The target is a polymerase nucleotidyl transferase domain-containing protein from Chloroflexota: MPKRIPANIRKLMKELKEGLARIYGDKLKAVYLYGSYARGDYREGSDVDVMVLLKNYRDYWREYHRSSDYISDISLKYDVTVSYILIKEIQWKEEDKPVVRNIRREGLPA

The starting antibody Fv, with heavy (HC) and light (LC) chains each numbered sequentially: VH: QVQLVQSGAEVKKPGASVKVSCKAFGYNFTSSFTHWVRQAPGQGLEWVGWIHGNSGIVNYAQKFQGRVTMTRDTSISTAYMELSRLRSDDTAVYYCARLKLTPRDKDIWGQGTMVTVSS VL: DIQMTQSPSSVSASVGDRVTIACRASESYSDSANWYQQRPGKAPQLLIYATDNLQSGVPSRFSGSGSGTDFTLTINSLQPEDFATYYCQQGDMLNYTFGGGTKLEIK

Here is the predicted structure of the unmutated complex.
């Protein structure tokens, strides 16, 4: 993760990836930082925007909720708000939607 | 109190554009996704898209690609939906909503904004 | 795009009746669906999330079931306030779709 990203956010993203790997195991393919921190136009109080790339899932809500308590805990630990979305590997490779294009363009792998 | 408050009714001619606003109260707008859903008179609900408050990243239903633009102003916790090249079949109530993400969340819906497109 | 088909499109029923509304997705995009109630002139309200979970404040006479592409909303012992239009809804963060709706009318 580039050094232009604040040190606390770099540490957060590393810890977050490790924790999500414990939750999702082999399902976890990548974790991306995007949004204002990735672009460099963040301000005090800006959210930390995260995309969690999973191999596959049958139910978005179930997979989202598996990590929601952990995300809340790490947000409290770092005194930031972590906002996250899940994307399947097939959607990441094949979907031509603005959200996927934007994260491909600006996203930084944890 | 947690609520979404939308701008007032609009009457437009075919070919014009409309921009509807949606101001959030009582929750963290920047960490939320604001959805837009429309309903033509006597018809069902139709998802238009969402915008993420902090990132400004958008996602649109295929039907609206190329005609809809969603924006936001984080300083006033407000989302906007602009629909261009209006047709008579764009006549609808346009709702903004924060849809439930976690078991602890609730859906929050705006009051709706009637957009009438007539010649 | 995913289509969600509801049946019936309308139903007439009496207070006290049991009503079942069906919803079918055109493909298996998610294993769960939500249900919304909309009273005339009002915004939709979430009733059921993740197929069979009652949203806080929703009476227990409402229930949901289903999986894959087929989902059901059941209303036991209809009350006067239940006469409304009901929508199923499915989505992940990339796609959201509502069913066409089922209007429940007083007989």
């Amino acid at each position: 993760m580039p050094k232009r990203i604040p040190a606390n956010i770099r540490k957060l993203m590393k810890e977050l990836k490790e924790g999500l790997a414990r939750i999702y195991g082999d399902k976890l393919k990548a974790v991306y930082l995007y949004g204002s921190y990735a672009r460099g136009d963040y301000r005090e109080g800006s959210d930390v925007d995260v995309m969690v790339l999973l191999k596959n899932y049958r139910d978005y809500w179930r997979e989202y909720h598996r990590s929601s308590d952990y995300i809340s805990d790490i947000s409290l630990k770092y005194d930031v708000t972590v906002s996250y979305i899940l994307i399947k590997e097939i959607q990441w490779k094949e979907e031509d939607k603005p959200v996927v294009r934007n994260i491909r363009r600006e996203g930084l792998p944890a | 109190q947690v609520q979404l408050v939308q701008s007032g009714a609009e009457v437009k001619k075919p070919g014009a554009s409309v921009k509807v606003s949606c101001k959030a109260f009582g929750y963290n707008f920047t960490s939320s996704f604001t959805h837009w859903v429309r309903q033509a008179p006597g018809q069902g609900l139709e998802w238009v898209g969402w915008i993420h408050g902090n990132s400004g990243i958008v996602n649109y239903a295929q039907k609206f690609q190329g005609r809809v633009t969603m924006t936001r102003d984080t300083s006033i916790s407000t989302a906007y939906m602009e629909l261009s090249r209006l047709r008579s079949d764009d006549t609808a109530v346009y709702y903004c909503a924060r849809l439930k993400l976690t078991p602890r969340d609730k859906d929050i819906w705006g009051q709706g904004t009637m957009v009438t497109v007539s010649s | 795009d995913i289509q969600m088909t509801q049946s019936p499109s309308s139903v007439s029923a009496s207070v006290g009746d049991r009503v079942t509304i069906a919803c079918r997705a055109s493909e298996s995009y998610s294993d769960s669906a939500n249900w919304y109630q909309q009273r005339p002139g009002k915004a939709p309200q979430l009733l059921i999330y993740a197929t069979d979970n009652l949203q806080s404040g929703v009476p227990s006479r409402f229930s949901g079931s289903g999986s894959g592409t087929d989902f059901t909303l059941t209303i036991n012992s209809l009350q006067p306030e239940d006469f409304a239009t009901y929508y199923c809804q499915q989505g992940d963060m990339l796609n959201y779709t509502f069913g066409g709706g089922t209007k429940l009318e007083i007989k």

All structures and binding effects described here are computed predictions, not measurements.

In round 1, with HC S31Y/W50F/R104N, the binder is predicted to bind the target much less avidly. HC S31, in CDR-H1, trades a backbone hydrogen bond to target D47 for packing on target T81. HC W50, in CDR-H2, rests on target V99, a contact the smaller phenylalanine loses. HC position 104 has no steady contact either way. A salt bridge from LC D31 to target R58 also goes, but no single mutation can be blamed. The starting design remains the parent, the best design so far.

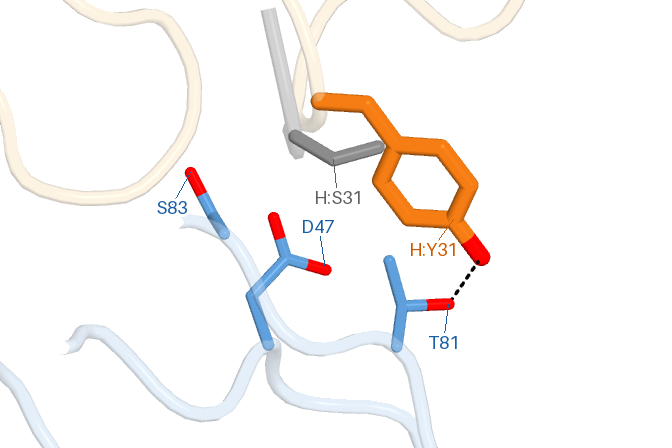
HC S31Y, with the old side chain gray, the new one orange, and target D47, T81 and S83 blue. Dashes in these pictures mark polar contacts in a single prediction; a bond that most other predictions lack is treated as absent in the text.

Round 2's HC N28F/S31Y/L101N is expected, relative to the parent, to be detrimental to binding. HC position 28 is only marginally in contact to begin with, and HC Y31 again exchanges target D47 for T81. In CDR-H3, HC L101 packs against target W61 and Y64 and bonds through its backbone to target H65. Asparagine keeps only the W61 contact, perhaps because a polar amide suits this aromatic patch poorly.

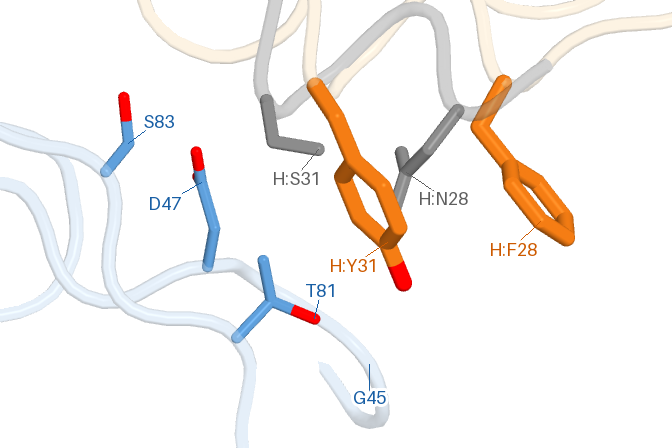
HC S31Y and N28F with target G45, D47, T81 and S83.

The short version for round 3, HC F33Y: better predicted binding. The CDR-H1 phenylalanine packs against target I85, whereas tyrosine only grazes target Y34, S83, Y84 and I85. These contacts do not readily explain the gain, although HC Y33 hydrogen-bonds to target S83 in some later models. The mutation is carried forward.

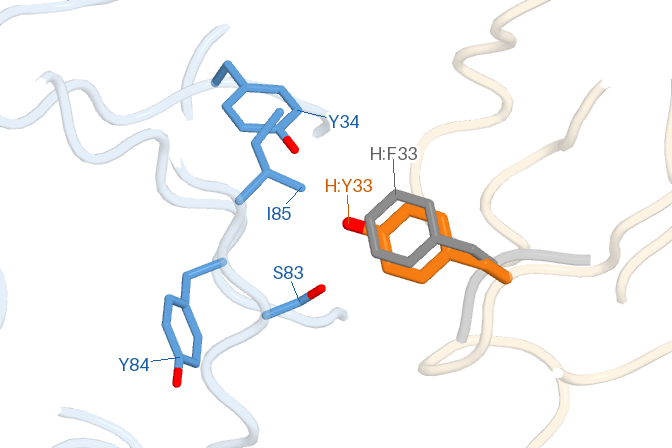
HC F33Y with target Y34, S83, Y84 and I85.

The LC S32R variant of round 4, set against the parent, is a weaker predicted binder. The CDR-L1 serine hydrogen-bonds to target D59, and arginine replaces this with packing and a salt bridge. That looks attractive, so the contacts leave the loss unexplained. Desolvating and immobilizing a long charged side chain may cost more than the pairing returns.

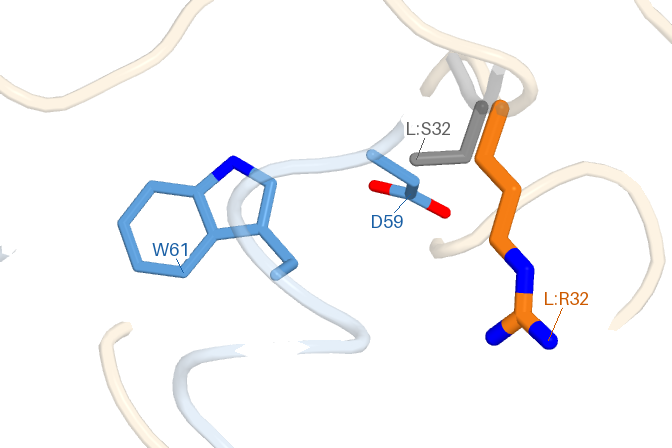
LC S32R with target D59 and W61.

In round 5, the predicted effect of LC D92Y/M93Y/L94V is greatly reduced target engagement. In the parent's CDR-L3, LC D92 hydrogen-bonds to target Q91, LC M93 lies against target Y60, W61 and I85, and LC L94 against target Q91, E95 and V100. The variant cannot be placed reliably. Two added rings and a shortened side chain may spoil a close fit.

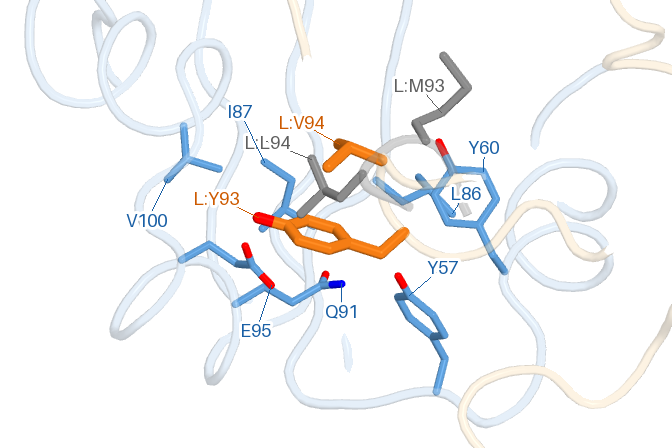
LC M93Y and L94V, laid onto the parent's pose, with target Y60, I87, Q91, E95 and V100.

With HC Y33L and LC D92N/N95L, the binder of round 6 is expected to bind far less avidly. The mutations remove a lightly contacting ring, the charge that faces target Q91, and the amide at LC 95, a residue that hydrogen-bonds to target K97. No dependable pose emerges, and their effects cannot be separated.

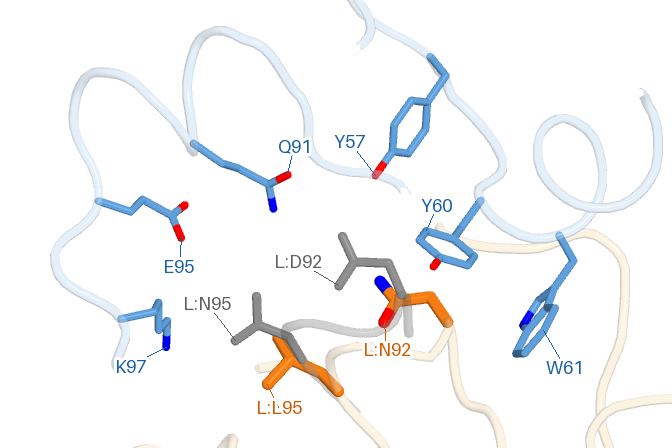
LC D92N and N95L with target Y60, Q91, E95 and K97.

In round 7, HC N54S with LC D52S is predicted to be beneficial for binding. HC N54, in CDR-H2, hydrogen-bonds to target D49. The smaller serine bonds to the backbone of target D47 instead, and nearby HC H52 gains D47 while releasing target S83. LC position 52, in CDR-L2, has no steady contact before or after, so the HC change is the more plausible cause, though it is not isolated. Both enter the parent.

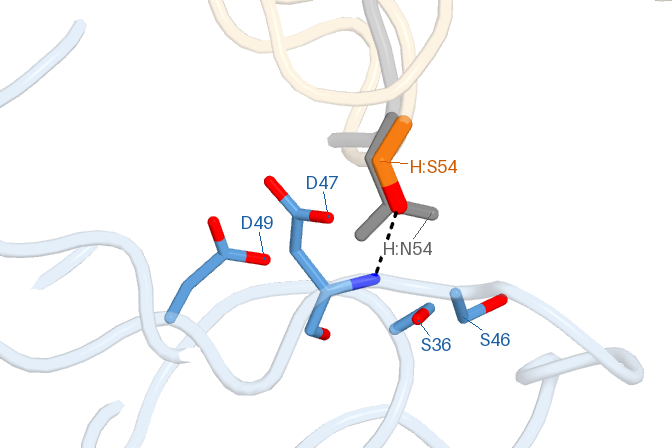
HC N54S with target S36, S46, D47 and D49.

The short version for round 8, LC L94D: much worse predicted binding. The leucine packs against target Q91, E95 and V100, and its backbone bonds to target K97. With aspartate, the complex has no trustworthy pose. Losing hydrophobic surface while placing a negative charge near target E95 is a reasonable explanation.

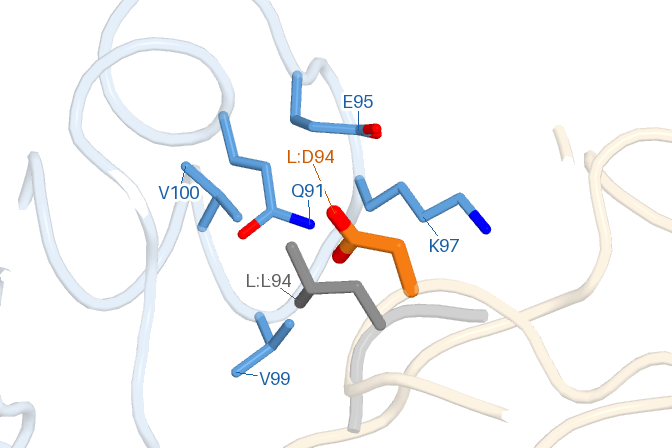
LC L94D, laid onto the parent's pose, with target Q91, E95, K97, V99 and V100.

Round 9's HC H52K/S54N variant is predicted to be about equivalent to the parent. HC H52 hydrogen-bonds to target D47 and D49, whereas lysine forms salt bridges with both and bonds to target S83. Meanwhile HC N54 lacks serine's bond to the target D47 backbone, and HC Y33 loses target S83. Gains and losses may cancel, and the parent stays.

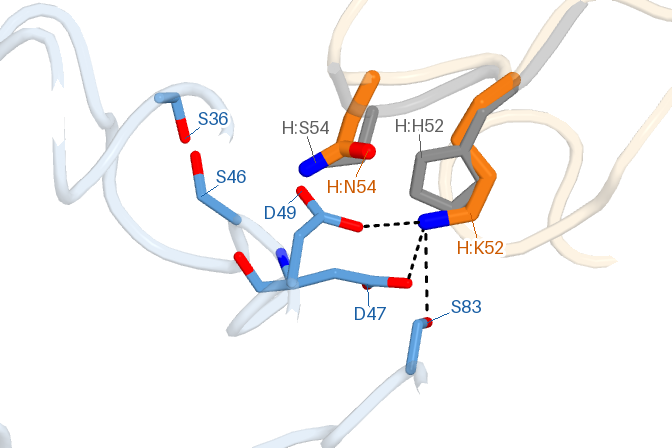
HC H52K and S54N with target D47, D49 and S83.

In round 10, the expected effect of HC S31L/Y33R is reduced engagement. Leucine replaces a hydrogen bond to target D47 with packing on target D47 and T81. Arginine loses tyrosine's bond to target S83 and merely brushes that strand. Two polar links thus go, apparently without adequate compensation.

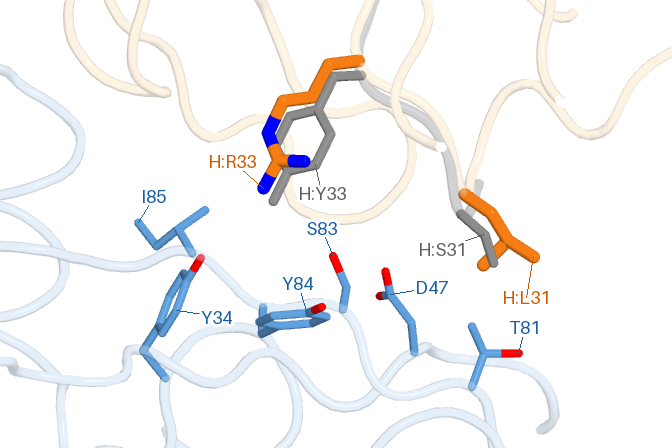
HC Y33R and S31L with target Y34, D47, T81, S83 and I85.

With HC H52K/I57V/P103Y, in round 11, the binder is predicted to bind more avidly. HC K52 again turns hydrogen bonds into salt bridges with target D47 and D49, a natural match for two neighboring acids. HC V57 keeps isoleucine's contacts with target Y34 and V99 but not N102. In CDR-H3, HC P103 touches only target H65, while tyrosine adds packing and a hydrogen bond with target W61. The three mutations share the credit and are carried forward.

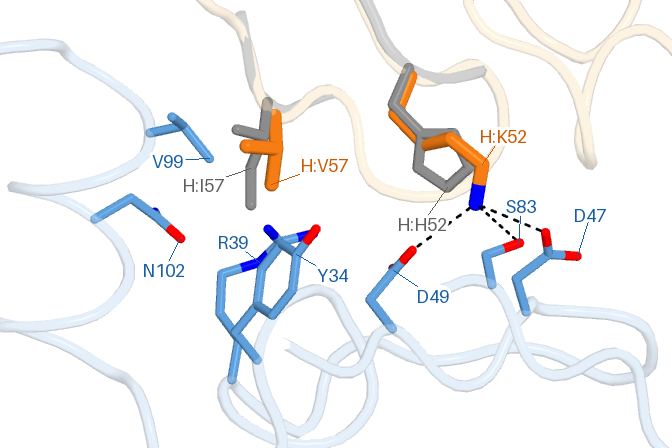
HC I57V and H52K with target Y34, D47, D49, S83, V99 and N102.

Round 12's HC Y33F is expected to be about neutral for binding. Phenylalanine regains packing on target I85 in place of tyrosine's glancing contacts. The hydroxyl favored in round 3 seems to matter less now, possibly because HC K52 holds target S83. The parent keeps tyrosine.

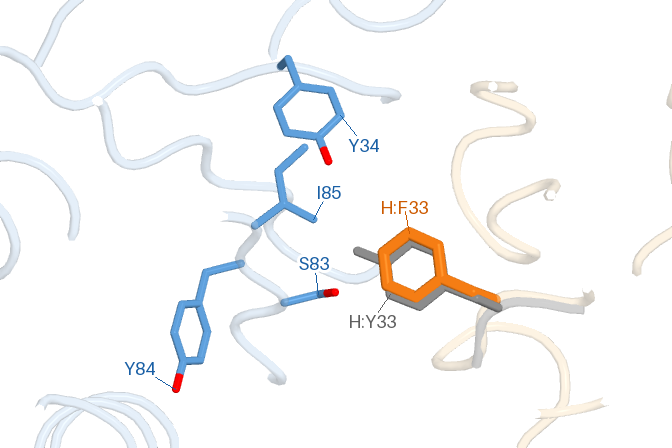
HC Y33F with target Y34, S83, Y84 and I85.

The short version for round 13, HC S31K with LC D31Y/D92F: far worse predicted binding. In the parent, HC S31 bonds to target D47, LC D31 pairs backbone to backbone with target R58, and LC D92 contacts target Y60 and Q91. The variant's placement is too uncertain to read, but bulky replacements at three small polar sites may be hard to accommodate.

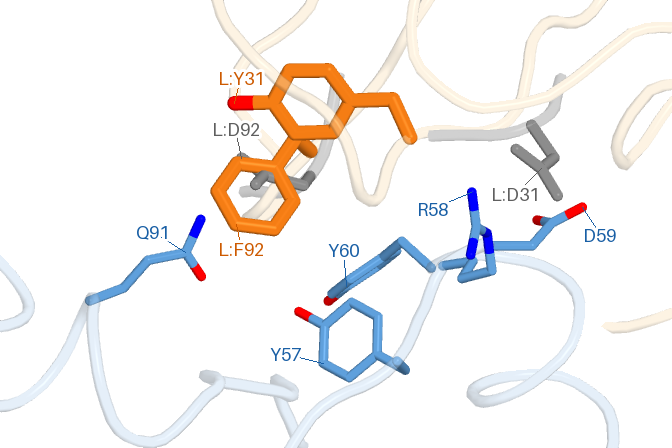
LC D92F and D31Y with target R58, D59, Y60 and Q91.

The HC S54K variant of round 14 is a much weaker predicted binder than the parent. Serine only skims target D47 and D49. Lysine lies along target G45, S46 and D47 without forming a salt bridge, while HC S31 loses target D47 and HC S55 loses target G35 and R39. The long side chain probably displaces its neighbors, so nearby acids alone do not justify adding positive charge.

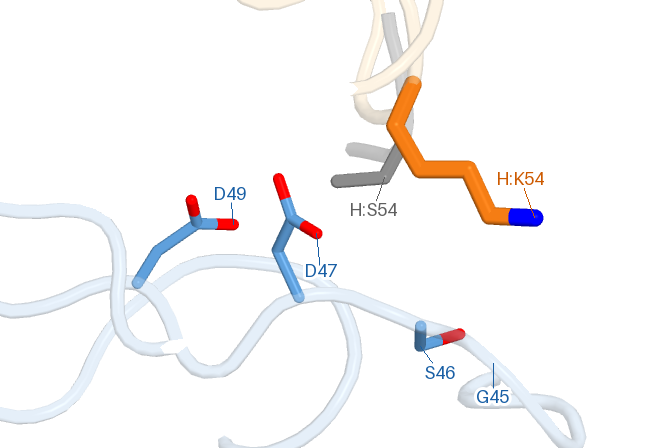
HC S54K with target G45, S46, D47 and D49.

In round 15, HC L101I leaves predicted engagement comparable to the parent's. Isoleucine preserves the contacts with target Y64 and H65 and adds target W61, which HC Y103 gives up. The aromatic patch appears to accept either aliphatic shape, and leucine stays.

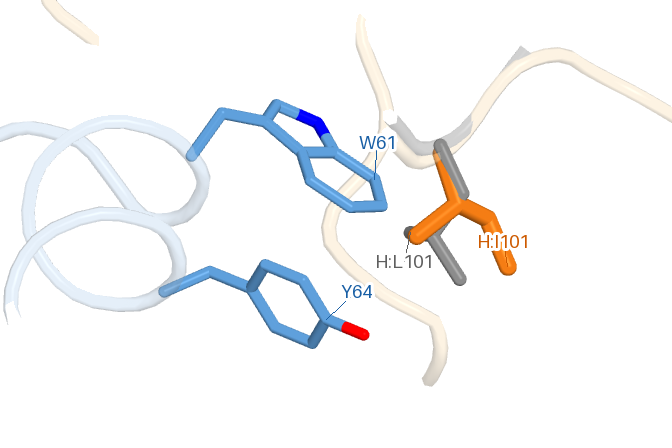
HC L101I with target W61 and Y64.

With HC S54I and LC D31A, the binder of round 16 is expected to bind much less avidly. Isoleucine presses against target S46 and D47, and HC S31 again loses its bond to target D47, suggesting the crowding suspected in round 14. LC A31 keeps the backbone bond to target R58 but shifts its packing from R58 to target D59. Either mutation could contribute.

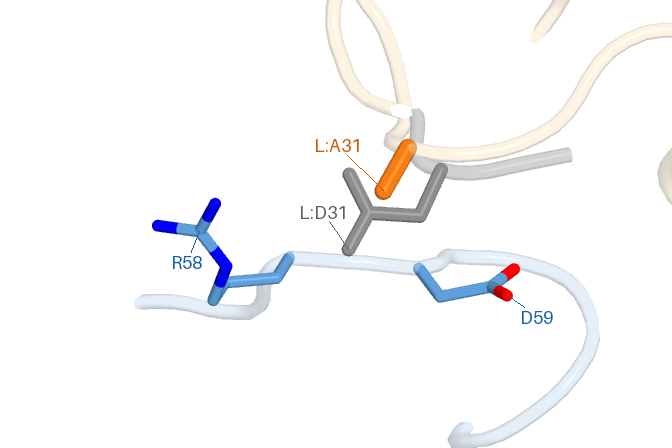
LC D31A with target R58 and D59.

Round 17's HC K52H/S54N/Y103P is predicted to be detrimental to binding. Histidine hydrogen-bonds to target D49 and S83 but forms neither salt bridge, asparagine packs against target S46 and D47, and proline retains target H65 without W61. HC V57 remains throughout, so the parent's advantage over this variant lies among the three reverted positions.

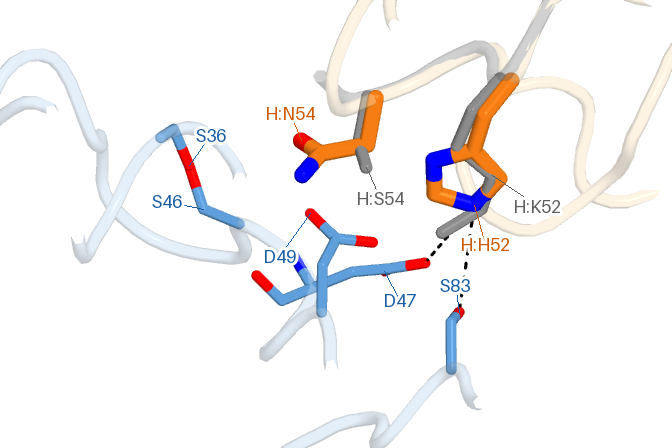
HC K52H and S54N with target S46, D47, D49 and S83.

The best design is therefore that of round 11, carrying HC F33Y/H52K/N54S/I57V/P103Y and LC D52S. Its interface is modelled with confidence, and it is predicted to bind far better than the starting design.

Its sequence is: VH: QVQLVQSGAEVKKPGASVKVSCKAFGYNFTSSYTHWVRQAPGQGLEWVGWIKGSSGVVNYAQKFQGRVTMTRDTSISTAYMELSRLRSDDTAVYYCARLKLTYRDKDIWGQGTMVTVSS VL: DIQMTQSPSSVSASVGDRVTIACRASESYSDSANWYQQRPGKAPQLLIYATSNLQSGVPSRFSGSGSGTDFTLTINSLQPEDFATYYCQQGDMLNYTFGGGTKLEIK

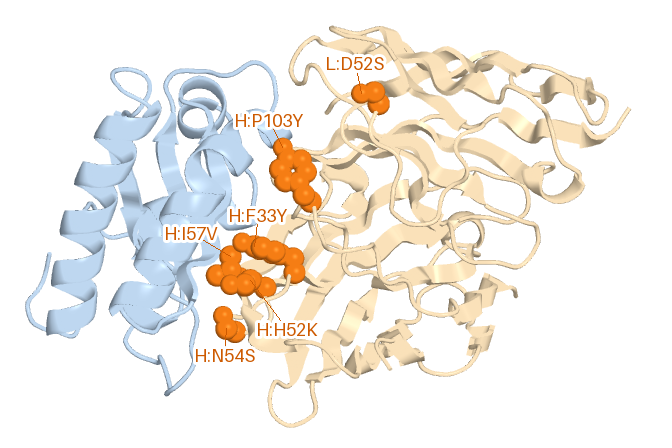
The final complex, with the target pale blue, the binder pale orange, and side chains that differ from the start as orange spheres.

On the HC side, the predictions favor lysine at position 52 facing target D47 and D49, with small serines at HC 31 and 54. HC W50 and an aliphatic residue at HC 57 cover target V99. The target's W61, Y64 and H65 patch suits leucine or isoleucine at HC 101 alongside tyrosine at HC 103, and in this setting HC 33 can be tyrosine or phenylalanine.

On the LC side, they favor keeping D31 and S32 against target R58 and D59, and preserving CDR-L3: polar D92 and N95 for target Q91 and K97, with hydrophobic M93 and L94 between them. The clearest things to avoid, each predicted to weaken binding on its own, are aspartate at LC 94, lysine at HC 54 and arginine at LC 32. Large residues at HC 31 and replacements of LC D92 also look unfavorable, though that evidence comes only from combined mutations.